# Reading an Interface, One Substitution at a Time

Our target is a DNA-binding transcriptional regulator of the AcrR family from Actinomycetes. Proteins of this family typically grip DNA through a small helical domain near the start of the chain.

Target sequence: MLRFTMTAVNRGTRSDRAKATRRRIVESAYGLFCELGYPATTMDAIAEAAGVAVQTVYYVFRTKAQLLRDVVEFAAAGEHDPPPVMSRPWMAQALAEESGARALAIVVEHGVDIYARVAPLRPAVQVATAQDPEIDAYWRAVTAGRRAGMERLIEHLAHHDQLAPGLTPQRAADILVVVNSHETFLGLTQECGWSVAEFKAWLYRTLCLQLLSDPEFDRPLIRDRAT

Against it we set a minibinder of 80 residues.

Starting design: MERSFEEFLRVFAKIRRIMRRYAGDPEGERRLIRRLRRRAPPEVRRRVRRIMRKYSGRLAPFMALYVHLPNFPDDLDDVL

Co-folded model of the target and the binder:
Amino acid sequence: MLRFTMTAVNRGTRSDRAKATRRRIVESAYGLFCELGYPATTMDAIAEAAGVAVQTVYYVFRTKAQLLRDVVEFAAAGEHDPPPVMSRPWMAQALAEESGARALAIVVEHGVDIYARVAPLRPAVQVATAQDPEIDAYWRAVTAGRRAGMERLIEHLAHHDQLAPGLTPQRAADILVVVNSHETFLGLTQECGWSVAEFKAWLYRTLCLQLLSDPEFDRPLIRDRAT
Amino acid sequence: MERSFEEFLRVFAKIRRIMRRYAGDPEGERRLIRRLRRRAPPEVRRRVRRIMRKYSGRLAPFMALYVHLPNFPDDLDDVL
Repeated sequence: MLRFTMTAVNRGTRSDRAKATRRRIVESAYGLFCELGYPATTMDAIAEAAGVAVQTVYYVFRTKAQLLRDVVEFAAAGEHDPPPVMSRPWMAQALAEESGARALAIVVEHGVDIYARVAPLRPAVQVATAQDPEIDAYWRAVTAGRRAGMERLIEHLAHHDQLAPGLTPQRAADILVVVNSHETFLGLTQECGWSVAEFKAWLYRTLCLQLLSDPEFDRPLIRDRAT
Repeated sequence: MERSFEEFLRVFAKIRRIMRRYAGDPEGERRLIRRLRRRAPPEVRRRVRRIMRKYSGRLAPFMALYVHLPNFPDDLDDVL
């Protein structure tokens, strides 16, 4: 009886313990990548911060590169063990909007939240990209996926006659991709000292002004929540 | 019970602010960590002490506190 009880408890709590261990490792890796950068962060240091054996870190993530990729994905999603990309419906919600302003509001809201969560990792990712072909390939795929999503949004706007007069879909996509980006976010929030809220409001208004034939500037769908 | 990654990011930001505040005062930082650890029950206190002694670096003690102190985010707010 005691042996069967221990076995059953270990199975149930083993799954919960494995999830809790994975979360501690990912959180610790996020912290160390942000504080030490990619080269100086070791699997041993991550294990130390997480309070686990280094063997456990290797068992769960196999490599530092795979761990960085997972950390970036968790940060971007804002949750542990995020659902697959196709199960994150906010782009589909944007593409279902009748109003171009409403579609852009959805894209800006979620996009800026992603930038804010990933921004502290960005220096580590840049160094890792230069040093590790797997990270470079991962980041290129992320960039290509983002462009494809923005092109789909522009096609949606064009289909509903929402693009500004004289603006080609290609030109609109170029503007959207460059302005709605990690680089623009970092430039204004870190170099220029803007709050995330100020950036979000500016991005929404700027995209509406540049892309839409009839933008609704007087009815903000994304508010600038000054403190 | 289970903390979101967004909640972790908020706590991590507070830890970074403390670490920056104490960048020139490592003894003050260690005193703060010892003070926070004393708020824990004896069993947790012993566990955190063992982790802090076994693992080096400034971040590891704060991560240990995060894991084992249920009110750690509120305790940091008292310091900030």

How does this binder sit? Its first helix does much of the work. Phe5, Phe8 and Phe12 form an aromatic row, with Phe8 and Phe12 both meeting the target's Tyr30, while Leu9 rests between the target's Tyr30 and Arg117. Charges frame the row: the binder's Glu2 pairs with the target's Arg23, Glu6 with Arg117, and Arg16 with Glu35. Further along, Tyr55 leans on the target's Glu48, and helix 4 adds Leu59, Met63, Tyr66 and Val67.

Each structure here is computed, and each effect is read from how a structure prediction model scores the interface; nothing has been measured. The design predicted best so far is called the reference, and every new design is that reference plus the substitutions named.

## 1. Positions 4 and 8

Ser4, in the loop before helix 1, only grazes the target's His80. Phe8, on helix 1, lies against the target's Glu27 and Tyr30. Could S4V/F8H weaken the interaction with the target?

Yes, the prediction is a large weakening, and the reference stays as it was. The model settles on no dependable placement, so there are no new contacts to read. Histidine is smaller and more polar than phenylalanine, which may suit Tyr30 less well, but the two substitutions are not separated.

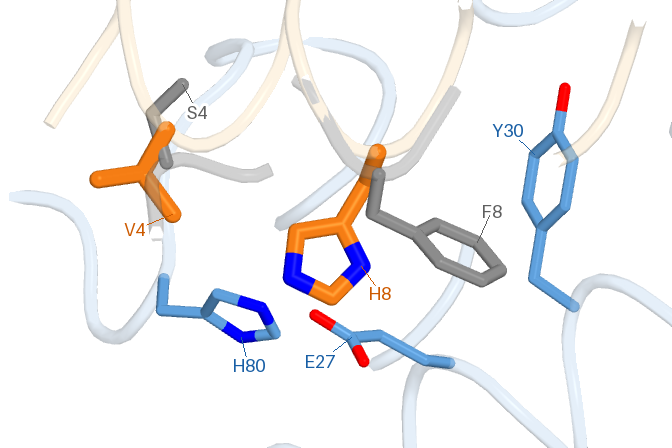
Close-up of S4V/F8H laid onto the earlier design's pose, with the old side chains gray, the new ones orange, and the target's Glu27, Tyr30 and His80 blue. The close-ups each come from a single predicted structure, whose polar contacts are dashed; the text counts only contacts that most of the models share.

## 2. Position 35

Arg35 sits on helix 2 and has no steady contact with the target. How would R35A change the binder's engagement with the target?

It is predicted to strengthen engagement, and R35A is carried forward into the new reference. Ala35 touches nothing on the target either, so the contacts do not explain the gain.

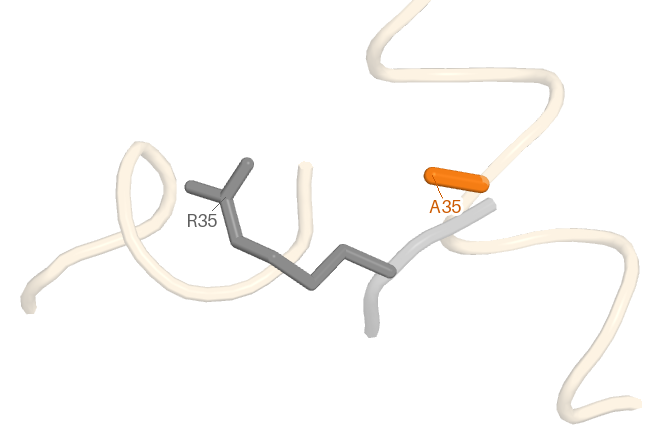
Close-up of R35A, with no target residue close enough to be drawn.

## 3. Position 66

Tyr66, on helix 4, makes slight contact with the target's Glu27. If only its hydroxyl is removed, how would Y66F change the interaction with the target?

The model expects it to weaken, so tyrosine stays in the reference. Phe66 has no steady contact. Elsewhere, Phe5 moves from the target's Glu79 and His80 to Arg117, the Glu6–Arg117 salt bridge disappears, and the binder's Lys54 gains one with the target's Glu48. Perhaps the polar hydroxyl helps beside a charged glutamate.

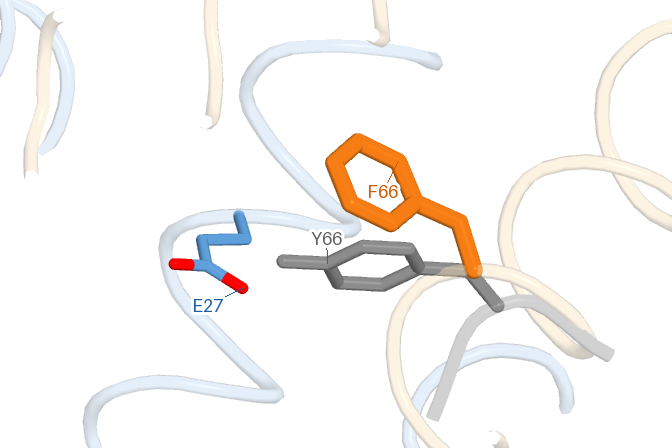
Close-up of Y66F beside the target's Glu27.

## 4. Position 6

Glu6, on helix 1, forms a salt bridge with the target's Arg117. Aspartate keeps the charge but is one carbon shorter. Could E6D weaken the interaction with the target?

Yes, it likely does, by prediction, and the reference is unchanged. Asp6 now lies against the target's Gly78, with a hydrogen bond between the two backbones, and Tyr66 settles against Glu27. The salt bridge to Arg117 is gone, plausibly because the shorter side chain reaches less far.

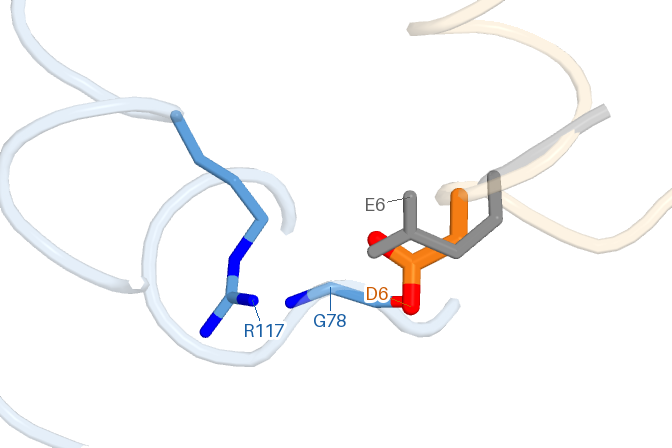
Close-up of E6D with the target's Gly78 and Arg117.

## 5. Positions 2, 8 and 12

In the current reference, Glu2 in the leading loop has no steady contact. Phe8 covers the target's Glu27 and Tyr30, and Phe12, a turn further along helix 1, meets Tyr30, Gly31 and Cys34. How would E2K/F8L/F12L change the binder's engagement with the target?

It is predicted to weaken engagement greatly, and none of the three is kept. The modelled complex has no reliable arrangement, so the new side chains cannot be placed. Leucine is greasy but not aromatic, and losing two rings near Tyr30 may matter; the charge reversal at position 2 could also contribute.

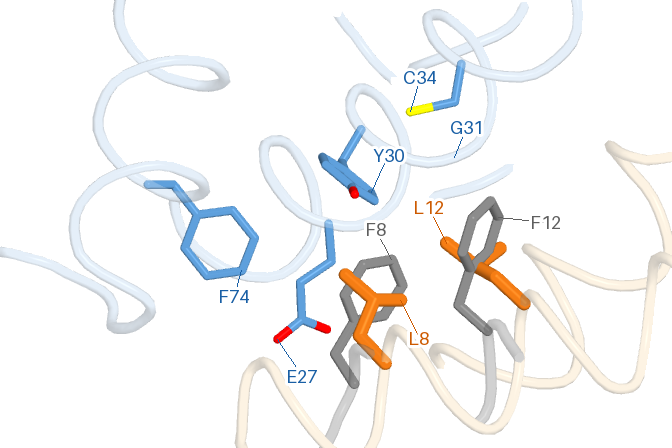
Close-up of F8L and F12L with the target's Glu27, Tyr30, Gly31, Cys34 and Phe74.

## 6. Positions 6, 12 and 19

All three positions lie on helix 1. Glu6 pairs with the target's Arg117, Phe12 sits against Tyr30, Gly31 and Cys34, and Met19 brushes Glu35. Taking them together, how would E6D/F12R/M19G change the interaction with the target?

It would weaken it by a wide margin, according to the model, and the reference stands. No trustworthy pose emerges. E6D alone is predicted to do less damage, so the other two probably add to it. A charged arginine in place of an aromatic ring is a likely contributor, though not an isolated one.

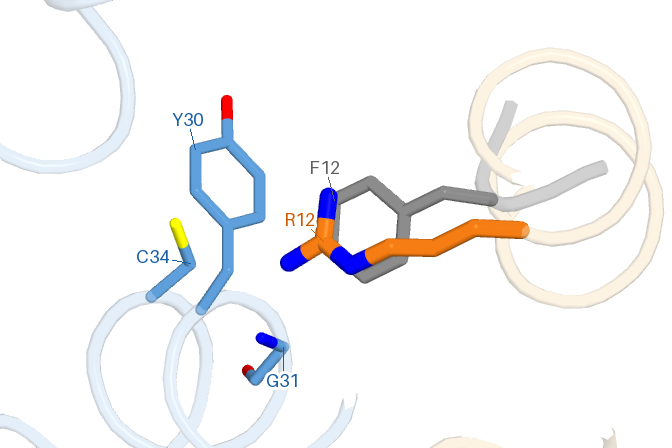
Close-up of F12R laid onto the earlier design's pose, with the target's Tyr30, Gly31 and Cys34.

## 7. Positions 9, 47 and 59

Leu9, on helix 1, touches the target's Tyr30 and Arg117. Arg47, on helix 3, lies on Gly51. Leu59, on helix 4, covers Gly31, Leu32 and Glu35, and its backbone hydrogen-bonds to Glu35. Could L9I/R47V/L59E weaken the interaction with the target?

Yes, and the predicted loss is large; the reference keeps all three original residues. The model again gives no firm position for the binder. One suspect is L59E, which would bring a negative charge towards the target's negative Glu35, but the trio cannot be untangled.

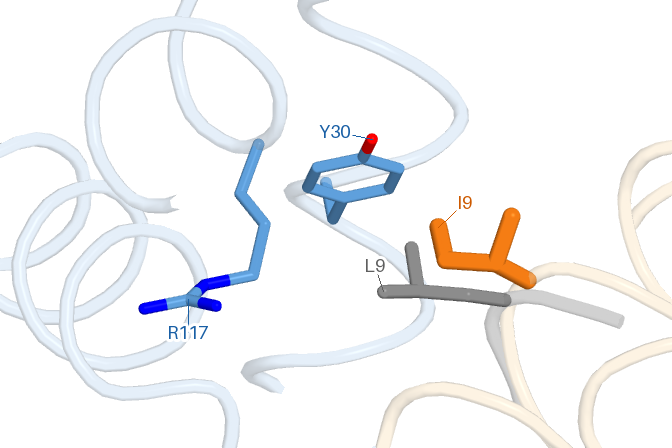
Close-up of L9I with the target's Tyr30 and Arg117.

## 8. Position 9

Now Leu9 changes by itself, from the same contacts with the target's Tyr30 and Arg117. How would L9V change the binder's engagement with the target?

It is expected to weaken engagement severely, and leucine remains. With no dependable pose, the lost contacts cannot be traced directly. Valine is shorter than leucine, so it may simply fill less of the space.

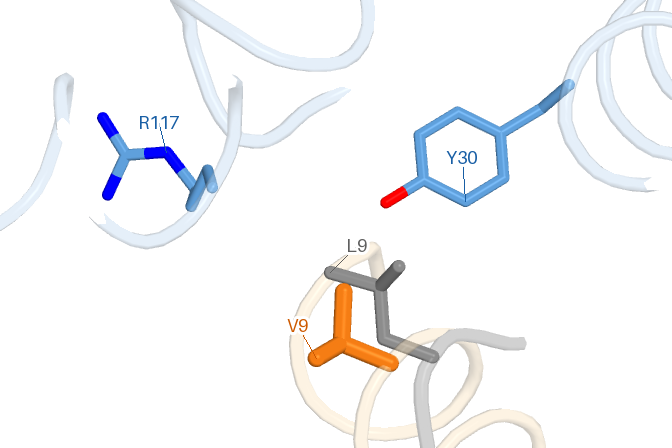
Close-up of L9V with the target's Tyr30 and Arg117.

## 9. Positions 51 and 63

Ile51, on helix 3, rests on the target's Glu48. Met63, on helix 4, lightly touches Glu27, Ser28 and Ala49. Given those neighbours, how would I51H/M63W change the interaction with the target?

It would weaken it strongly, the model predicts, and neither substitution is adopted. The binder's placement is too uncertain to describe. Tryptophan is much bulkier than methionine and may not fit here, but histidine at position 51 could be equally to blame.

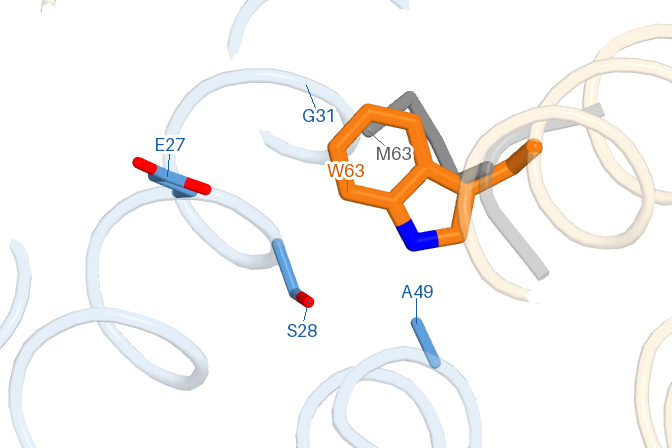
Close-up of M63W with the target's Glu27, Ser28, Gly31 and Ala49.

## 10. Positions 59 and 66

Both residues are on helix 4. Leu59 covers the target's Gly31, Leu32 and Glu35, with its backbone hydrogen bond to Glu35; Tyr66 grazes Glu27. Could L59A/Y66F weaken the interaction with the target?

Unlikely; it should strengthen it, and both substitutions enter the new reference. Ala59 keeps contact only with Glu35, and Phe66 has none. Meanwhile Phe12 and Arg16 reach Glu35, Arg16 with a salt bridge, while Val67 leaves Arg24. Since Y66F alone is predicted to weaken binding, the gain points to L59A or to the pairing. The smaller alanine may leave room for those helix 1 contacts.

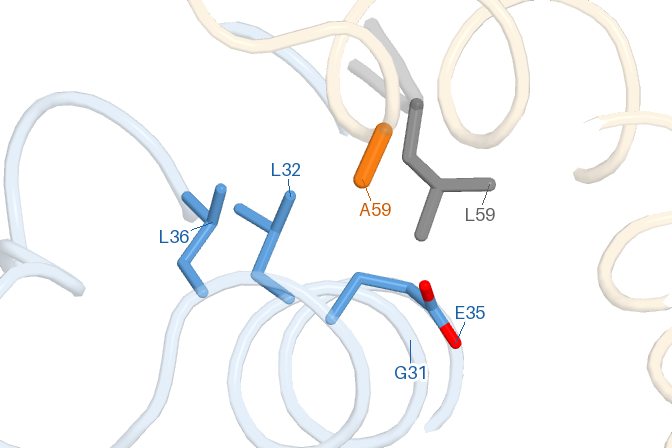
Close-up of L59A with the target's Gly31, Leu32, Glu35 and Leu36.

## 11. Positions 9, 37 and 80

Leu9 still sits between the target's Tyr30 and Arg117. Arg37, on helix 2, and Leu80, at the chain's end, have no steady contact. How would L9Q/R37A/L80Q change the binder's engagement with the target?

The prediction is that it strengthens engagement, and all three substitutions are carried forward. Gln9 lightly touches Tyr30, Ala116, Arg117 and Pro120; Ala37 and Gln80 touch nothing. Phe5 shifts from Val26, Tyr30 and Glu79 to Arg117, Phe8 gains Phe74, and Met63 gains Ser28. Glutamine is polar yet longer than valine, which may help it reach this mixed patch, but its share of the gain is unknown.

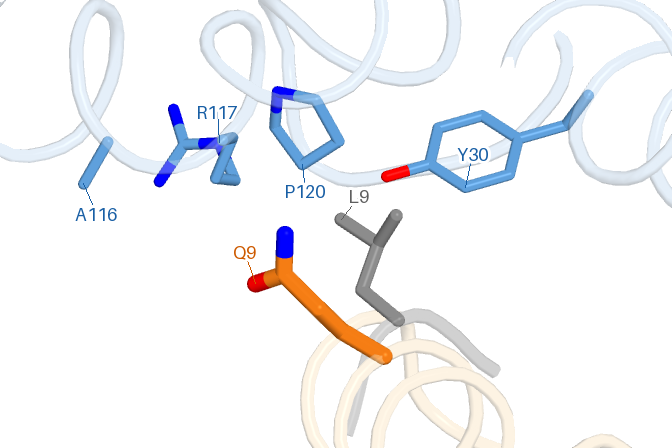
Close-up of L9Q with the target's Tyr30, Ala116, Arg117 and Pro120.

## 12. Positions 3, 5 and 8

In this reference the binder's Arg3, in the leading loop, forms a salt bridge with the target's Glu27. Phe5 meets Phe74, Ala75, Gly78 and Arg117, and Phe8 meets Glu27, Tyr30 and Phe74. With all three replaced, how would R3Y/F5Y/F8K change the interaction with the target?

It would weaken it heavily, by the model's estimate, and the reference holds. No pose can be trusted. The set removes a positive charge that faces Glu27 and places another where an aromatic ring was; either could hurt, and nothing here separates them.

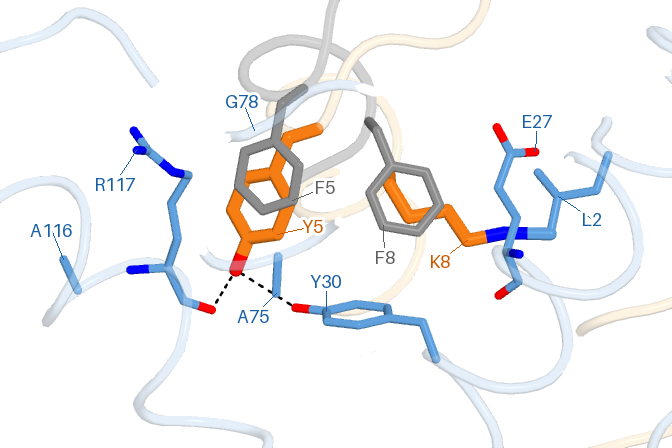
Close-up of F5Y and F8K, with target residues including Glu27, Tyr30, Ala75, Gly78 and Arg117.

## 13. Positions 3 and 52

Arg3 holds its salt bridge with the target's Glu27, while Met52, on helix 3, has no steady contact. Could R3F/M52R weaken the interaction with the target?

Yes, it likely does, with a large predicted loss, so both original residues stay. Neither Phe3 nor Arg52 finds a steady partner. The binder's His68 also loses its place against Arg24 and its side-chain hydrogen bonds to the backbones of Ala49 and Ala50. Phenylalanine has no charge to offer Glu27, which may explain part of the loss.

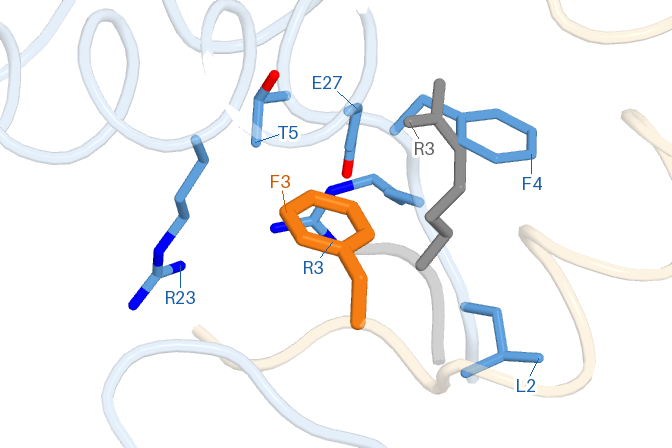
Close-up of R3F, with target residues including Phe4, Arg23 and Glu27.

## 14. Position 54

Lys54, on helix 3, forms a salt bridge with the target's Glu48. Arginine carries the same charge on a larger group. How would K54R change the binder's engagement with the target?

It is predicted to weaken engagement greatly, and lysine stays. Yet Arg54 makes the same salt bridge with Glu48, so the contacts do not account for the drop.

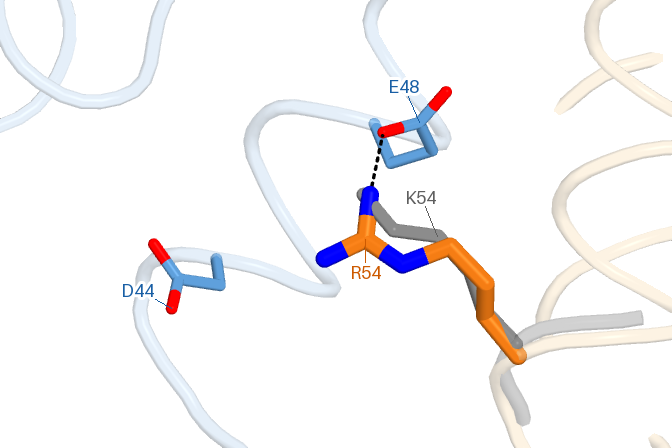
Close-up of K54R with the target's Asp44 and Glu48.

## 15. Positions 3, 27 and 78

Arg3 again starts from its salt bridge with the target's Glu27. The binder's own Glu27, on helix 2, and Asp78, on helix 5, have no steady contact. Set against the reference, how would R3F/E27R/D78E change the interaction with the target?

The model expects it to weaken, and the reference does not change. Phe3 now lies against the target's Phe4, while Arg27 and Glu78 touch nothing. Tyr55 trades its hydrogen bond to Asp44 for one to that residue's backbone. The new aromatic contact may not repay the lost charge pair, although the other two changes are not ruled out.

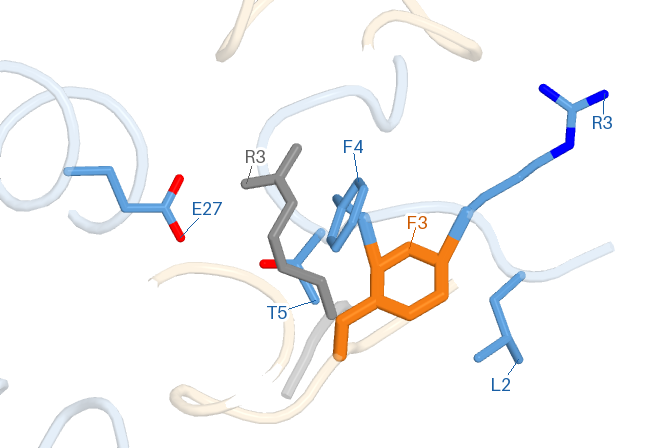
Close-up of R3F with the target's Leu2, Arg3, Phe4, Thr5 and Glu27.

## 16. Positions 3 and 54

Two familiar positions now change together: Arg3, paired with the target's Glu27, and Lys54, paired with Glu48. Could R3F/K54R weaken the interaction with the target?

Yes, it likely weakens it, in the model's view, and neither is carried forward. Phe3 finds the target's Phe74 and His80, Arg54 keeps its salt bridge, and Arg50 comes to rest on Glu48. Against that, Tyr55 loses its hydrogen bond to Asp44, Ala64 leaves Ala49, and Val67 leaves Arg24. Losing the charge pair with Glu27 may again contribute.

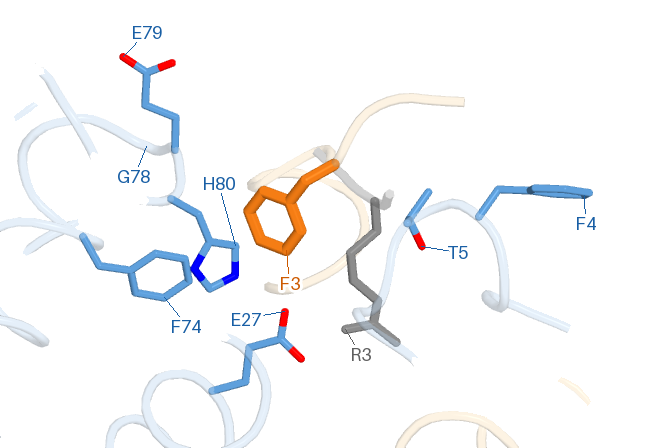
Close-up of R3F, with target residues including Glu27, Phe74, Gly78 and His80.

## The design that remains

The overall best is the design from section 11, which combines R35A, L59A, Y66F, L9Q, R37A and L80Q. It is predicted to bind far better than the starting design, with a confidently modelled interface.

Final design: MERSFEEFQRVFAKIRRIMRRYAGDPEGERRLIRALARRAPPEVRRRVRRIMRKYSGRAAPFMALFVHLPNFPDDLDDVQ

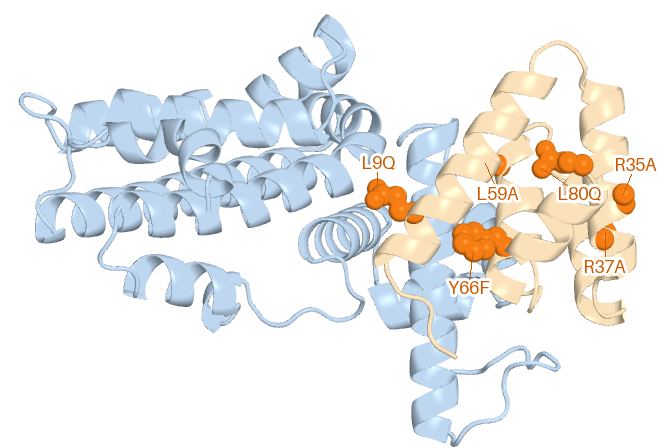
The whole final complex, with the target pale blue, the binder pale orange, and the side chains that differ from the start shown as orange spheres.

## What this target wants from a binder

The predictions favor an aromatic face on helix 1. Phe5, Phe8 and Phe12 line the target's Tyr30, Cys34, Phe74 and Ala75, and every design that alters one of them is predicted to be much weaker, though always with other changes present. Between them, position 9 favors reach: valine alone does badly, isoleucine fares badly in company, and glutamine appears in a winning trio.

Around that face, the predictions favor charges that answer the target's own. Glu2 meets Arg23, Arg3 meets Glu27, Arg16 meets Glu35, and Arg50 and Lys54 meet Glu48. Every design that replaces Arg3 with an aromatic residue is predicted to be weaker, again never in isolation. Like charge is no guarantee of a like result: E6D and K54R each lose ground alone.

On helix 4, a small residue at position 59 looks favorable beside Glu35, while glutamate there belongs to a failed trio. Met63 is best left unenlarged, with the caution that tryptophan was tried only alongside another change. His68 adds hydrogen bonds to the backbones of Ala49 and Ala50. Away from the interface, R35A helps for reasons the contacts do not show, a reminder that a residue touching nothing can still matter to the prediction.